# Refining a minibinder against the molecular chaperone Tir

The target was the molecular chaperone Tir from Desulfomicrobiaceae, or possibly one domain of it. The binding site spanned several strands and neighbouring loops, where acidic side chains surrounded hydrophobic patches.

Target sequence: MSTALQQYVEDIERVLPRVVSEWELLGDVTEEGAVWGFDIEEDDVSGFVVLESNVGTYDVPTVSVSLSLGPVSEADREDLLDMLAISAQLLDACMTITPPIGEEGEEYFLIQTKFLAKDFSEARILSAIKSLVAQLDMFFGAQ

Starting binder sequence: MKKELTEEEREEIRKAYREVIAELREERAKAKTKKERRKVRRKRMRADYLYAYAMNGGSVPFFFS

Predicted starting complex, target first:
């Protein structure tokens, strides 16, 4: 595990309790990164912070912040088209899905922002979380 | 690092996961509000992630971010 990756992990774990209600490391920290689950009680949302050591062909660590939505399997074609349309309207964020997870390979919708790990700070992640919550409420709060 | 799993280890992961899912199914049946149902769904999603993590030999799925 790189010294730089371990430093990012320490920074994230120092900051999370200041910006979310509850959090937990999901699994272990590896050379590939780490995943934290979190809840924000006041906003009734949950999500993930993901540190990835690289993305695709890029050899650059990234941090993503996501709020979770429902399972893709419950969506019909019109729901999927709506998600794409909403994604186009988001500021500094997109709609995406998790990889297949669980025994049945379920995929879940996420509203997500991503930035370079070197840009991580308490201010950056707090701004990201607040923006995602506001946008989630804007597009899905009437439902 | 990704770890190779024995079939015995895979069965232990399946058993633990299925016990959690059974508990969540019971919790879902008792849920009376949308908020309570959302909380069960969130717990299910984390359980699903941990299953994928464990079955992948203790490694972060690349597609998650």
């Amino acid at each position: 595990m790189s010294t730089a990756l371990q430093q990012y992990v320490e920074d994230i774990e120092r900051v999370l309790p200041r910006v979310v209600s509850e959090w937990e490391l999901l699994g272990d920290v590896t050379e590939e990164g780490a995943v934290w689950g979190f809840d924000i009680e006041e906003d009734d949302v949950s999500g993930f912070v993901v540190l990835e050591s690289n993305v695709g062909t890029y050899d650059v660590p990234t941090v993503s912040v996501s709020l979770s939505l429902g399972p893709v399997s419950e969506a019909d074609r019109e729901d999927l088209l709506d998600m794409l349309a909403i994604s186009a309207q988001l500021l500094d964020a997109c709609m995406t899905i998790t990889p297949p997870i669980g025994e049945e390979g379920e995929e879940y919708f996420l509203i997500q922002t991503k930035f370079l790990a070197k840009d991580f700070s308490e201010a950056r992640i707090l701004s990201a979380i607040k923006s995602l919550v506001a946008q989630l409420d804007m597009f899905f709060g009437a439902q | 690092m990704k770890k190779e799993l024995t079939e015995e280890e895979r069965e232990e992961i399946r058993k633990a996961y299925r016990e959690v899912i059974a508990e969540l199914r019971e919790e879902r049946a008792k849920a009376k509000t949308k908020k309570e149902r959302r909380k069960v769904r969130r717990k299910r999603m984390r359980a699903d992630y941990l299953y994928a993590y464990a079955m992948n030999g203790g490694s972060v799925p690349f597609f998650f971010s």

The 65-residue binder met this site mainly through its second helix, helped by its first helix and a C-terminal tail. All structures and outcomes here were computed, and none was confirmed by experiment. Each trial mutated the best design so far, called the reference, and was compared with it.

## Trial 1: K35F and Y51R

K35F and Y51R, both in the second helix, gave a much poorer predicted binder with no reliable placement on the target. Lys35 had formed a salt bridge with target Glu41, which phenylalanine cannot do, while Tyr51 had rested against target Gly102 and Glu103. Either loss could have mattered.

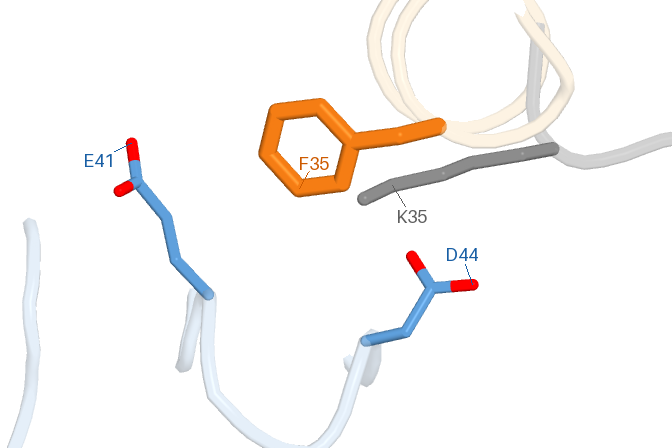
K35F beside target Glu41 and Asp44, with the old side chain gray, the new one orange and target residues blue. Only one of the repeated predictions is pictured each time, with dashes for its possible hydrogen bonds; some don't hold up in repeat predictions, and the text doesn't count them.

## Trial 2: V60W and P61E

The tail mutations V60W and P61E left predicted binding about level and were not kept. Position 60 exchanged target Gly33 and Ala34 for Leu26 and Val35, a greasier surface suited to tryptophan. Glu61, however, sat near the like charge of target Glu32, so gains and costs may have cancelled.

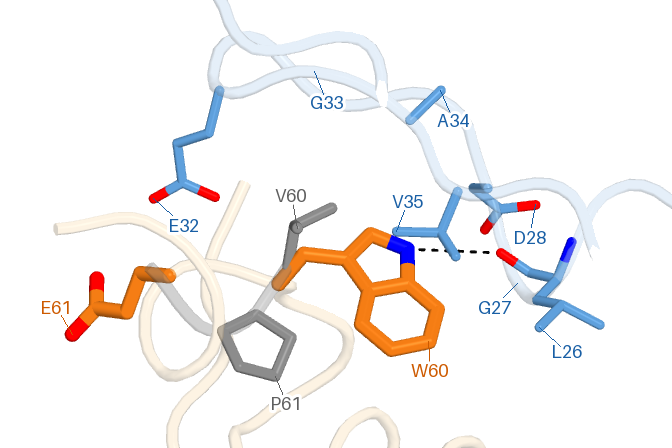
V60W and P61E with target Leu26, Glu32, Gly33 and Val35.

## Trial 3: M45Q and R46K

For M45Q with R46K, the predicted effect was strongly negative, and no dependable complex emerged. In the second helix, Met45 had packed against target Phe48, Ser68 and Tyr108, and Arg46 had bridged Glu24 and Asp39. Lysine keeps the charge but lacks arginine's broad hydrogen-bonding head, though the polar change at 45 could also have contributed.

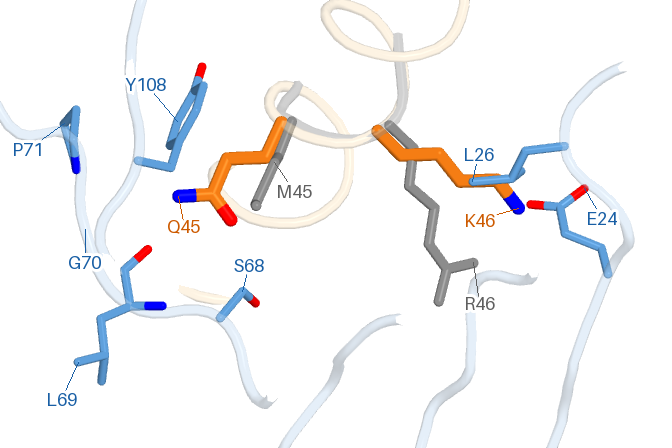
R46K and M45Q with target Glu24, Ser68 and Tyr108.

## Trial 4: R14S and F63K

R14S in the first helix and F63K in the tail made a poorer predicted binder. Position 14 only grazed target Glu103 in either form. Lys63 gave up phenylalanine's nonpolar contact with target Pro99 and moved to Glu52 and Asn54, while binder Lys39 lost its salt bridge to Glu41. The tail mutation seemed the likelier cause.

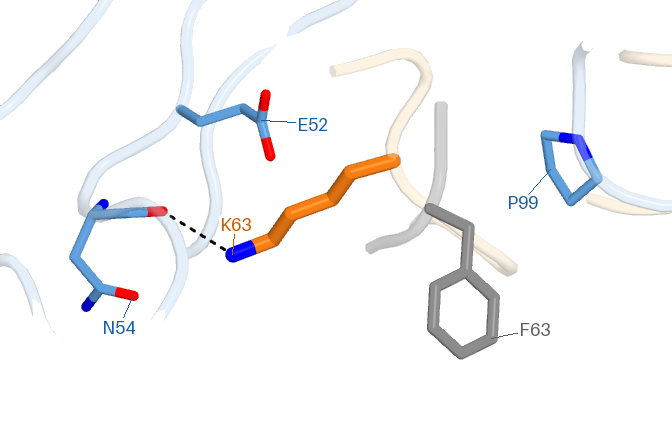
F63K with target Glu52, Asn54 and Pro99.

## Trial 5: F62S

F62S alone had a large negative predicted effect, leaving the binder's position uncertain. Phe62 had only brushed target Glu52, so its contacts did not explain this. The ring may have helped organize the tail.

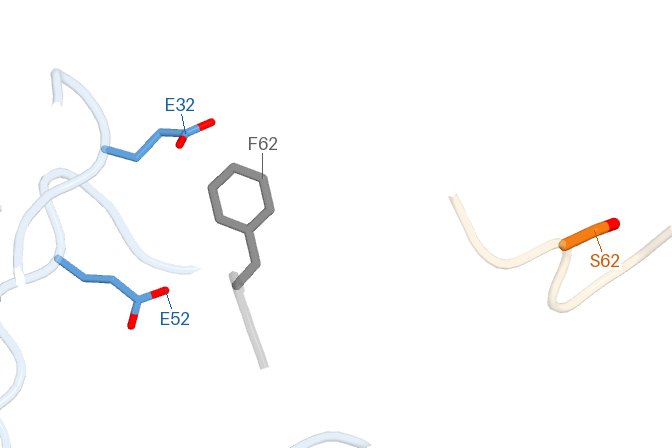
F62S near target Glu32 and Glu52.

## Trial 6: A52L

With A52L, predicted binding was essentially unchanged, and the reference stood. Both side chains touched target Ile101 from the second helix, suggesting room for extra bulk but little reward for it.

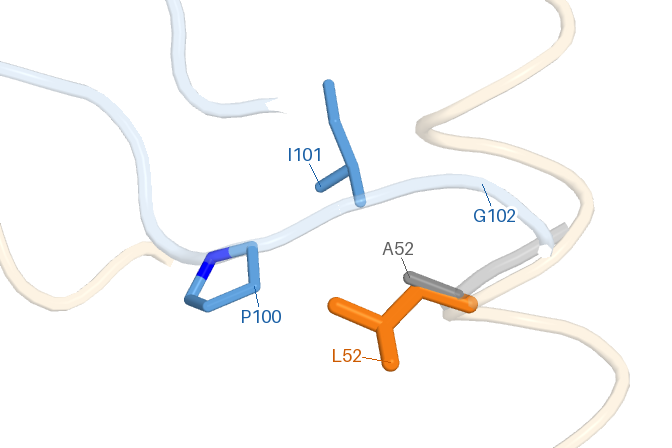
A52L beside target Pro100, Ile101 and Gly102.

## Trial 7: R42H and V60K

Combining R42H and V60K produced a far poorer predicted binder that could not be placed with confidence. Arg42, in the second helix, had formed a salt bridge with target Asp44 and a hydrogen bond with Ser46. Histidine is shorter and mostly neutral, and Lys60 introduced charge where valine had lain against target Gly33 and Ala34. The two effects could not be separated.

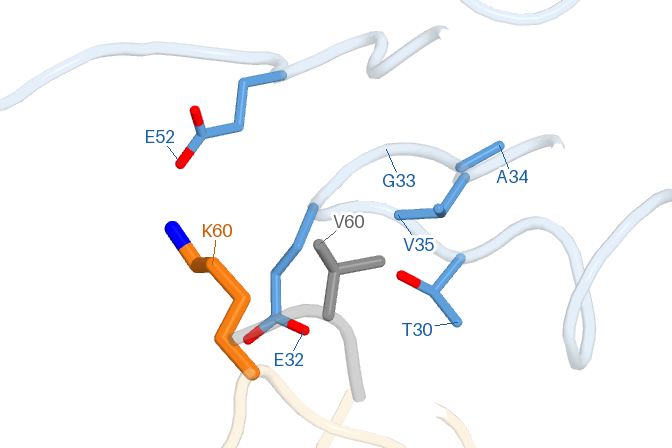
V60K with target Glu32, Gly33, Ala34 and Val35.

## Trial 8: R42Y and M45Q

R42Y with M45Q yielded a better predicted binder, which became the reference. Tyr42 gave up the Asp44 salt bridge and lay against target Val45, Ser46 and Ser68. Gln45 left target Phe48 but still touched Tyr108, adding hydrogen bonds to Ser68 and the Leu69 backbone.

A ring and an amide apparently suited this partly polar strand surface, though neither could be credited alone. Because Gln45 was acceptable here, Lys46 became the stronger suspect in trial 3.

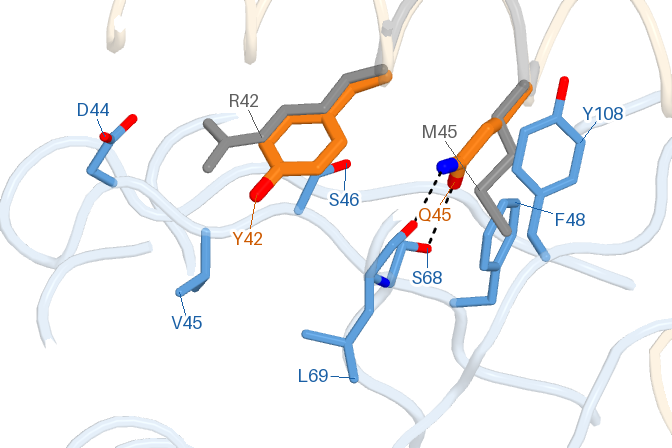
R42Y and M45Q with target Val45, Ser46, Ser68, Leu69 and Tyr108.

## Trial 9: A52L and F64I

The predicted effect of A52L plus F64I was sharply negative, with no trustworthy binding arrangement. Phe64 in the tail had packed against target Val50. Leu52 had been harmless in the starting design, so isoleucine, branched close to the backbone, was the more probable problem.

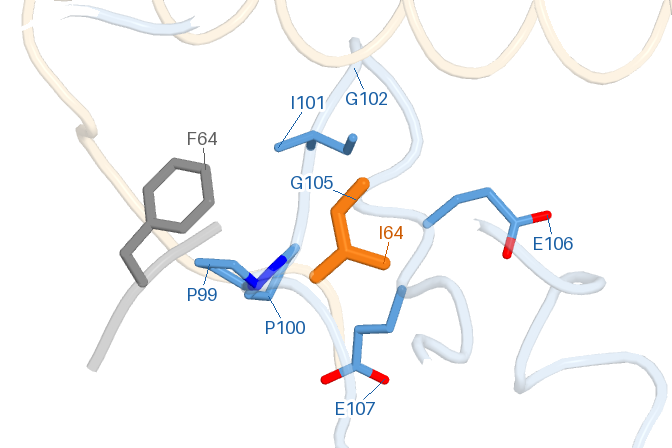
F64I with target Pro99, Pro100, Ile101 and Gly102.

## Trial 10: R38W and F62L

R38W and F62L resulted in a much poorer predicted binder. In the second helix, Trp38 abandoned arginine's salt bridge with target Asp44 for Ser68, Leu69 and Gly70, and binder Gln45 lost its bond to Leu69. Leu62 touched target Glu52, whereas phenylalanine had skimmed Pro99. Both the missing charge and the missing ring were plausible causes.

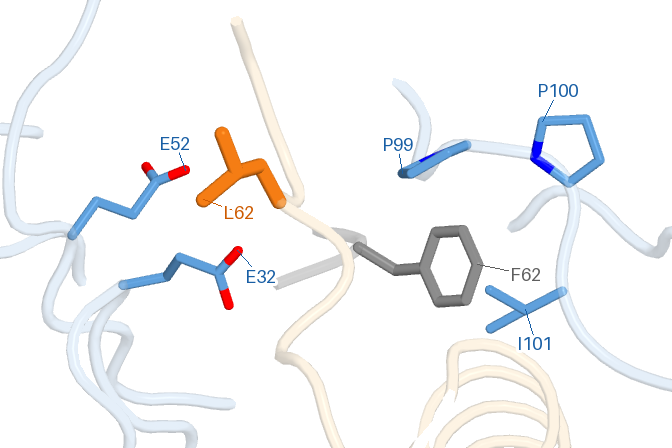
F62L with target Glu32, Glu52, Pro99 and Ile101.

## Trial 11: P61E and F64L

P61E and F64L had a positive predicted effect, and both were carried forward. Leu64 lay against target Glu32 and Glu52 instead of Val50, and binder Val60 gained contacts with Thr30 and Val35. Glu61 replaced a proline with no lasting target contact, but its closeness to Glu32 offered no electrostatic explanation. The tail may have settled into a better fit.

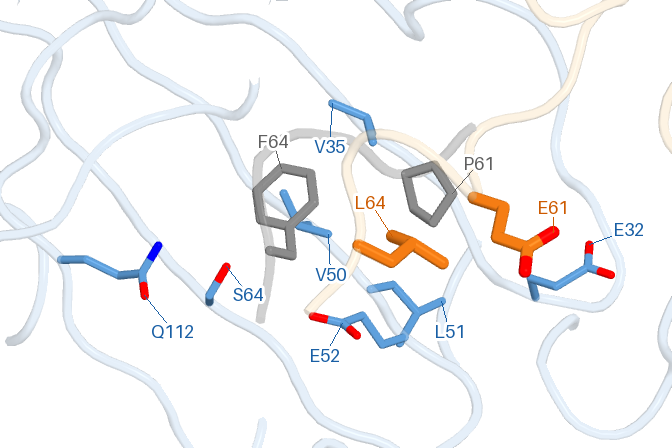
F64L and P61E with target Glu32, Val35, Val50 and Glu52.

## Trial 12: V60W

On its own, V60W was neutral for predicted binding, so valine stayed. Tryptophan kept target Val35, reached Leu26 and hydrogen-bonded to the Asp28 backbone, but left Thr30 and Gly33. As in trial 2, it seemed to trade one useful surface for another.

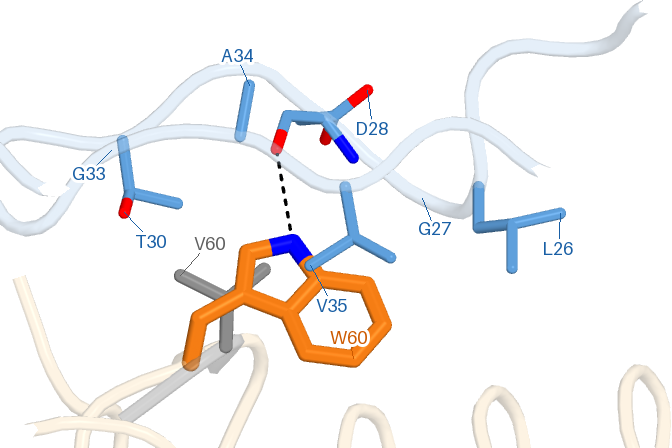
V60W with target Leu26, Asp28, Thr30 and Val35.

## Trial 13: L50A and A52I

The L50A and A52I variant was a far poorer predicted binder, lacking a convincing docked structure. Leu50, in the second helix, had covered target Leu26, which alanine is probably too short to do. Ile52 might also have fitted awkwardly beside target Ile101, although leucine had been tolerated there in trial 6.

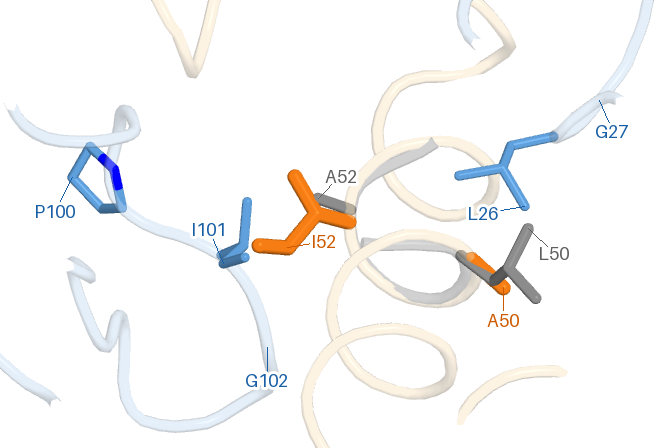
A52I and L50A with target Leu26, Ile101 and Gly102.

## Trial 14: R46Y and Y49L

With R46Y and Y49L in the second helix, the predicted effect was heavily negative. Tyr46 retained only a hydrogen bond to target Glu24, where arginine had made salt bridges to both Glu24 and Asp39. Leu49 kept target Leu26 and traded Val35 for Phe48 and Ile101. Since that packing remained hydrophobic, the lost salt bridges looked more important.

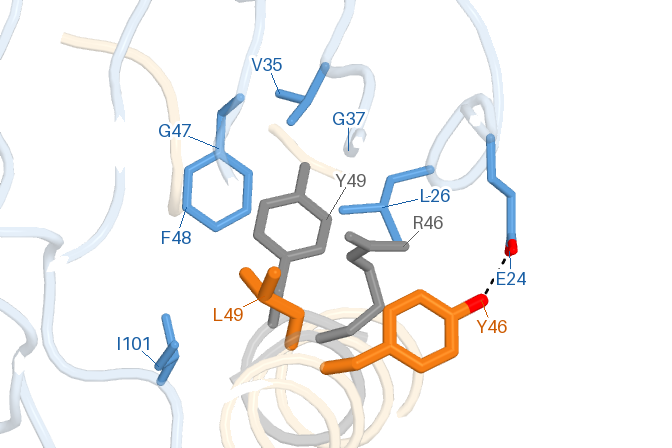
R46Y and Y49L with target Glu24, Leu26, Val35, Phe48 and Ile101.

## Trial 15: D48F and Y53R

D48F with Y53R gave a much poorer predicted binder whose orientation was unresolved. In the second helix, Asp48 had hydrogen-bonded to target Tyr108 and made a backbone bond with Gly102, while Tyr53 had lain on Gly27 and bonded to the Asp28 backbone. Phenylalanine cannot replace the polar side-chain bond, and arginine may have fitted the glycine surface less well.

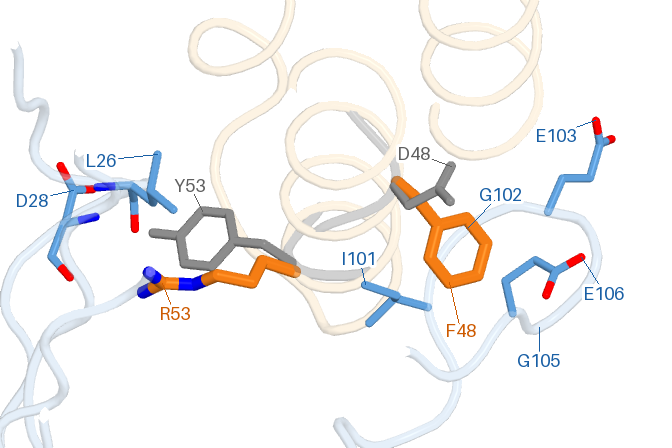
D48F and Y53R with target Asp28, Ile101 and Gly102.

## Trial 16: Y42R and L64F

Y42R and L64F restored two starting residues, with a large negative predicted effect. Arg42 paired with target Asp39 rather than its original partner Asp44, and lost tyrosine's contact with Val45. Phe64 regained target Val50, but binder Val60 lost Val35 and Lys39 lost its Glu41 salt bridge. This suggested that Tyr42, Leu64 or both mattered in this background.

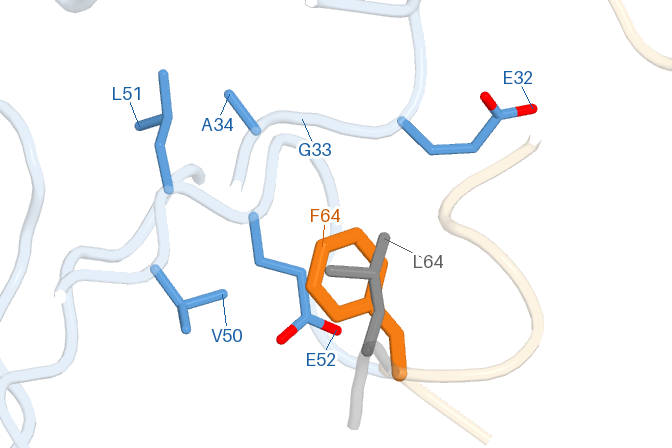
L64F with target Glu32, Gly33, Val50 and Glu52.

## Trial 17: A52T

A52T made a better predicted binder and was kept. Threonine preserved the contact with target Ile101 and added a hydrogen bond to the Gly102 backbone, while binder Tyr17 recovered its bond to the Glu103 backbone. The hydroxyl probably supplied what alanine, leucine and isoleucine could not: a polar partner for this loop.

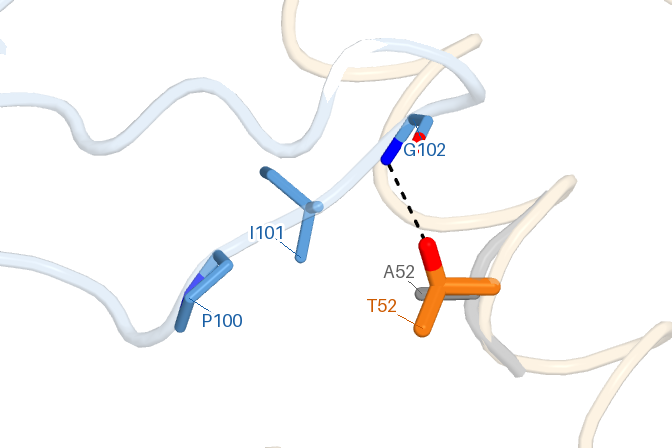
A52T beside target Pro100, Ile101 and Gly102.

## What the predictions favor for this target

The best design carried R42Y, M45Q, A52T, P61E and F64L. It was a far better predicted binder than the start, with a confidently modelled interface.

Final binder sequence: MKKELTEEEREEIRKAYREVIAELREERAKAKTKKERRKVRYKRQRADYLYTYAMNGGSVEFFLS

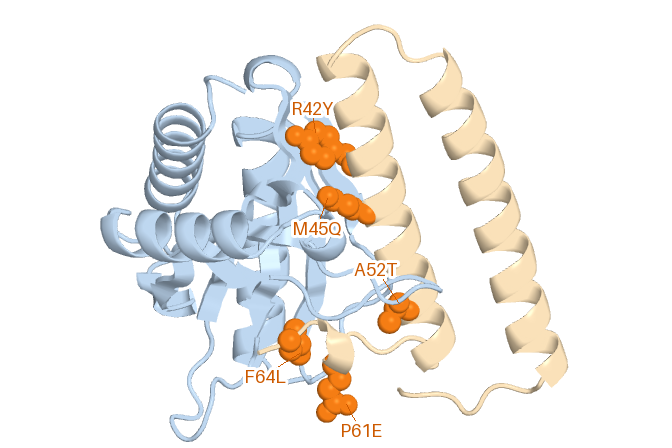
The final complex, with the target pale blue, the binder pale orange and side chains that differ from the start as orange spheres.

The predictions favored a second helix with positive charges facing the target's acids: Arg46 at Glu24 and Asp39, Arg38 at Asp44, and Lys35 and Lys39 at Glu41. Along the strands, they favored aromatic Tyr42 and hydrogen-bonding Gln45 together. The target's Ile101 to Glu103 loop suited small polar residues at binder positions 48 and 52, flanked by Tyr17 and Tyr51. Binder Tyr49, Leu50 and Tyr53 covered the region around target Leu26.

In the tail, the predictions favored a hydrophobic residue at 60, phenylalanines at 62 and 63, and Leu64 alongside Glu61. Extra hydrophobic bulk at 52 or 60 brought no gain. Mutations to avoid included serine at 62 and, less certainly because they came in pairs, replacing Arg46, shrinking Leu50, or putting lysine or isoleucine into the tail's hydrophobic positions.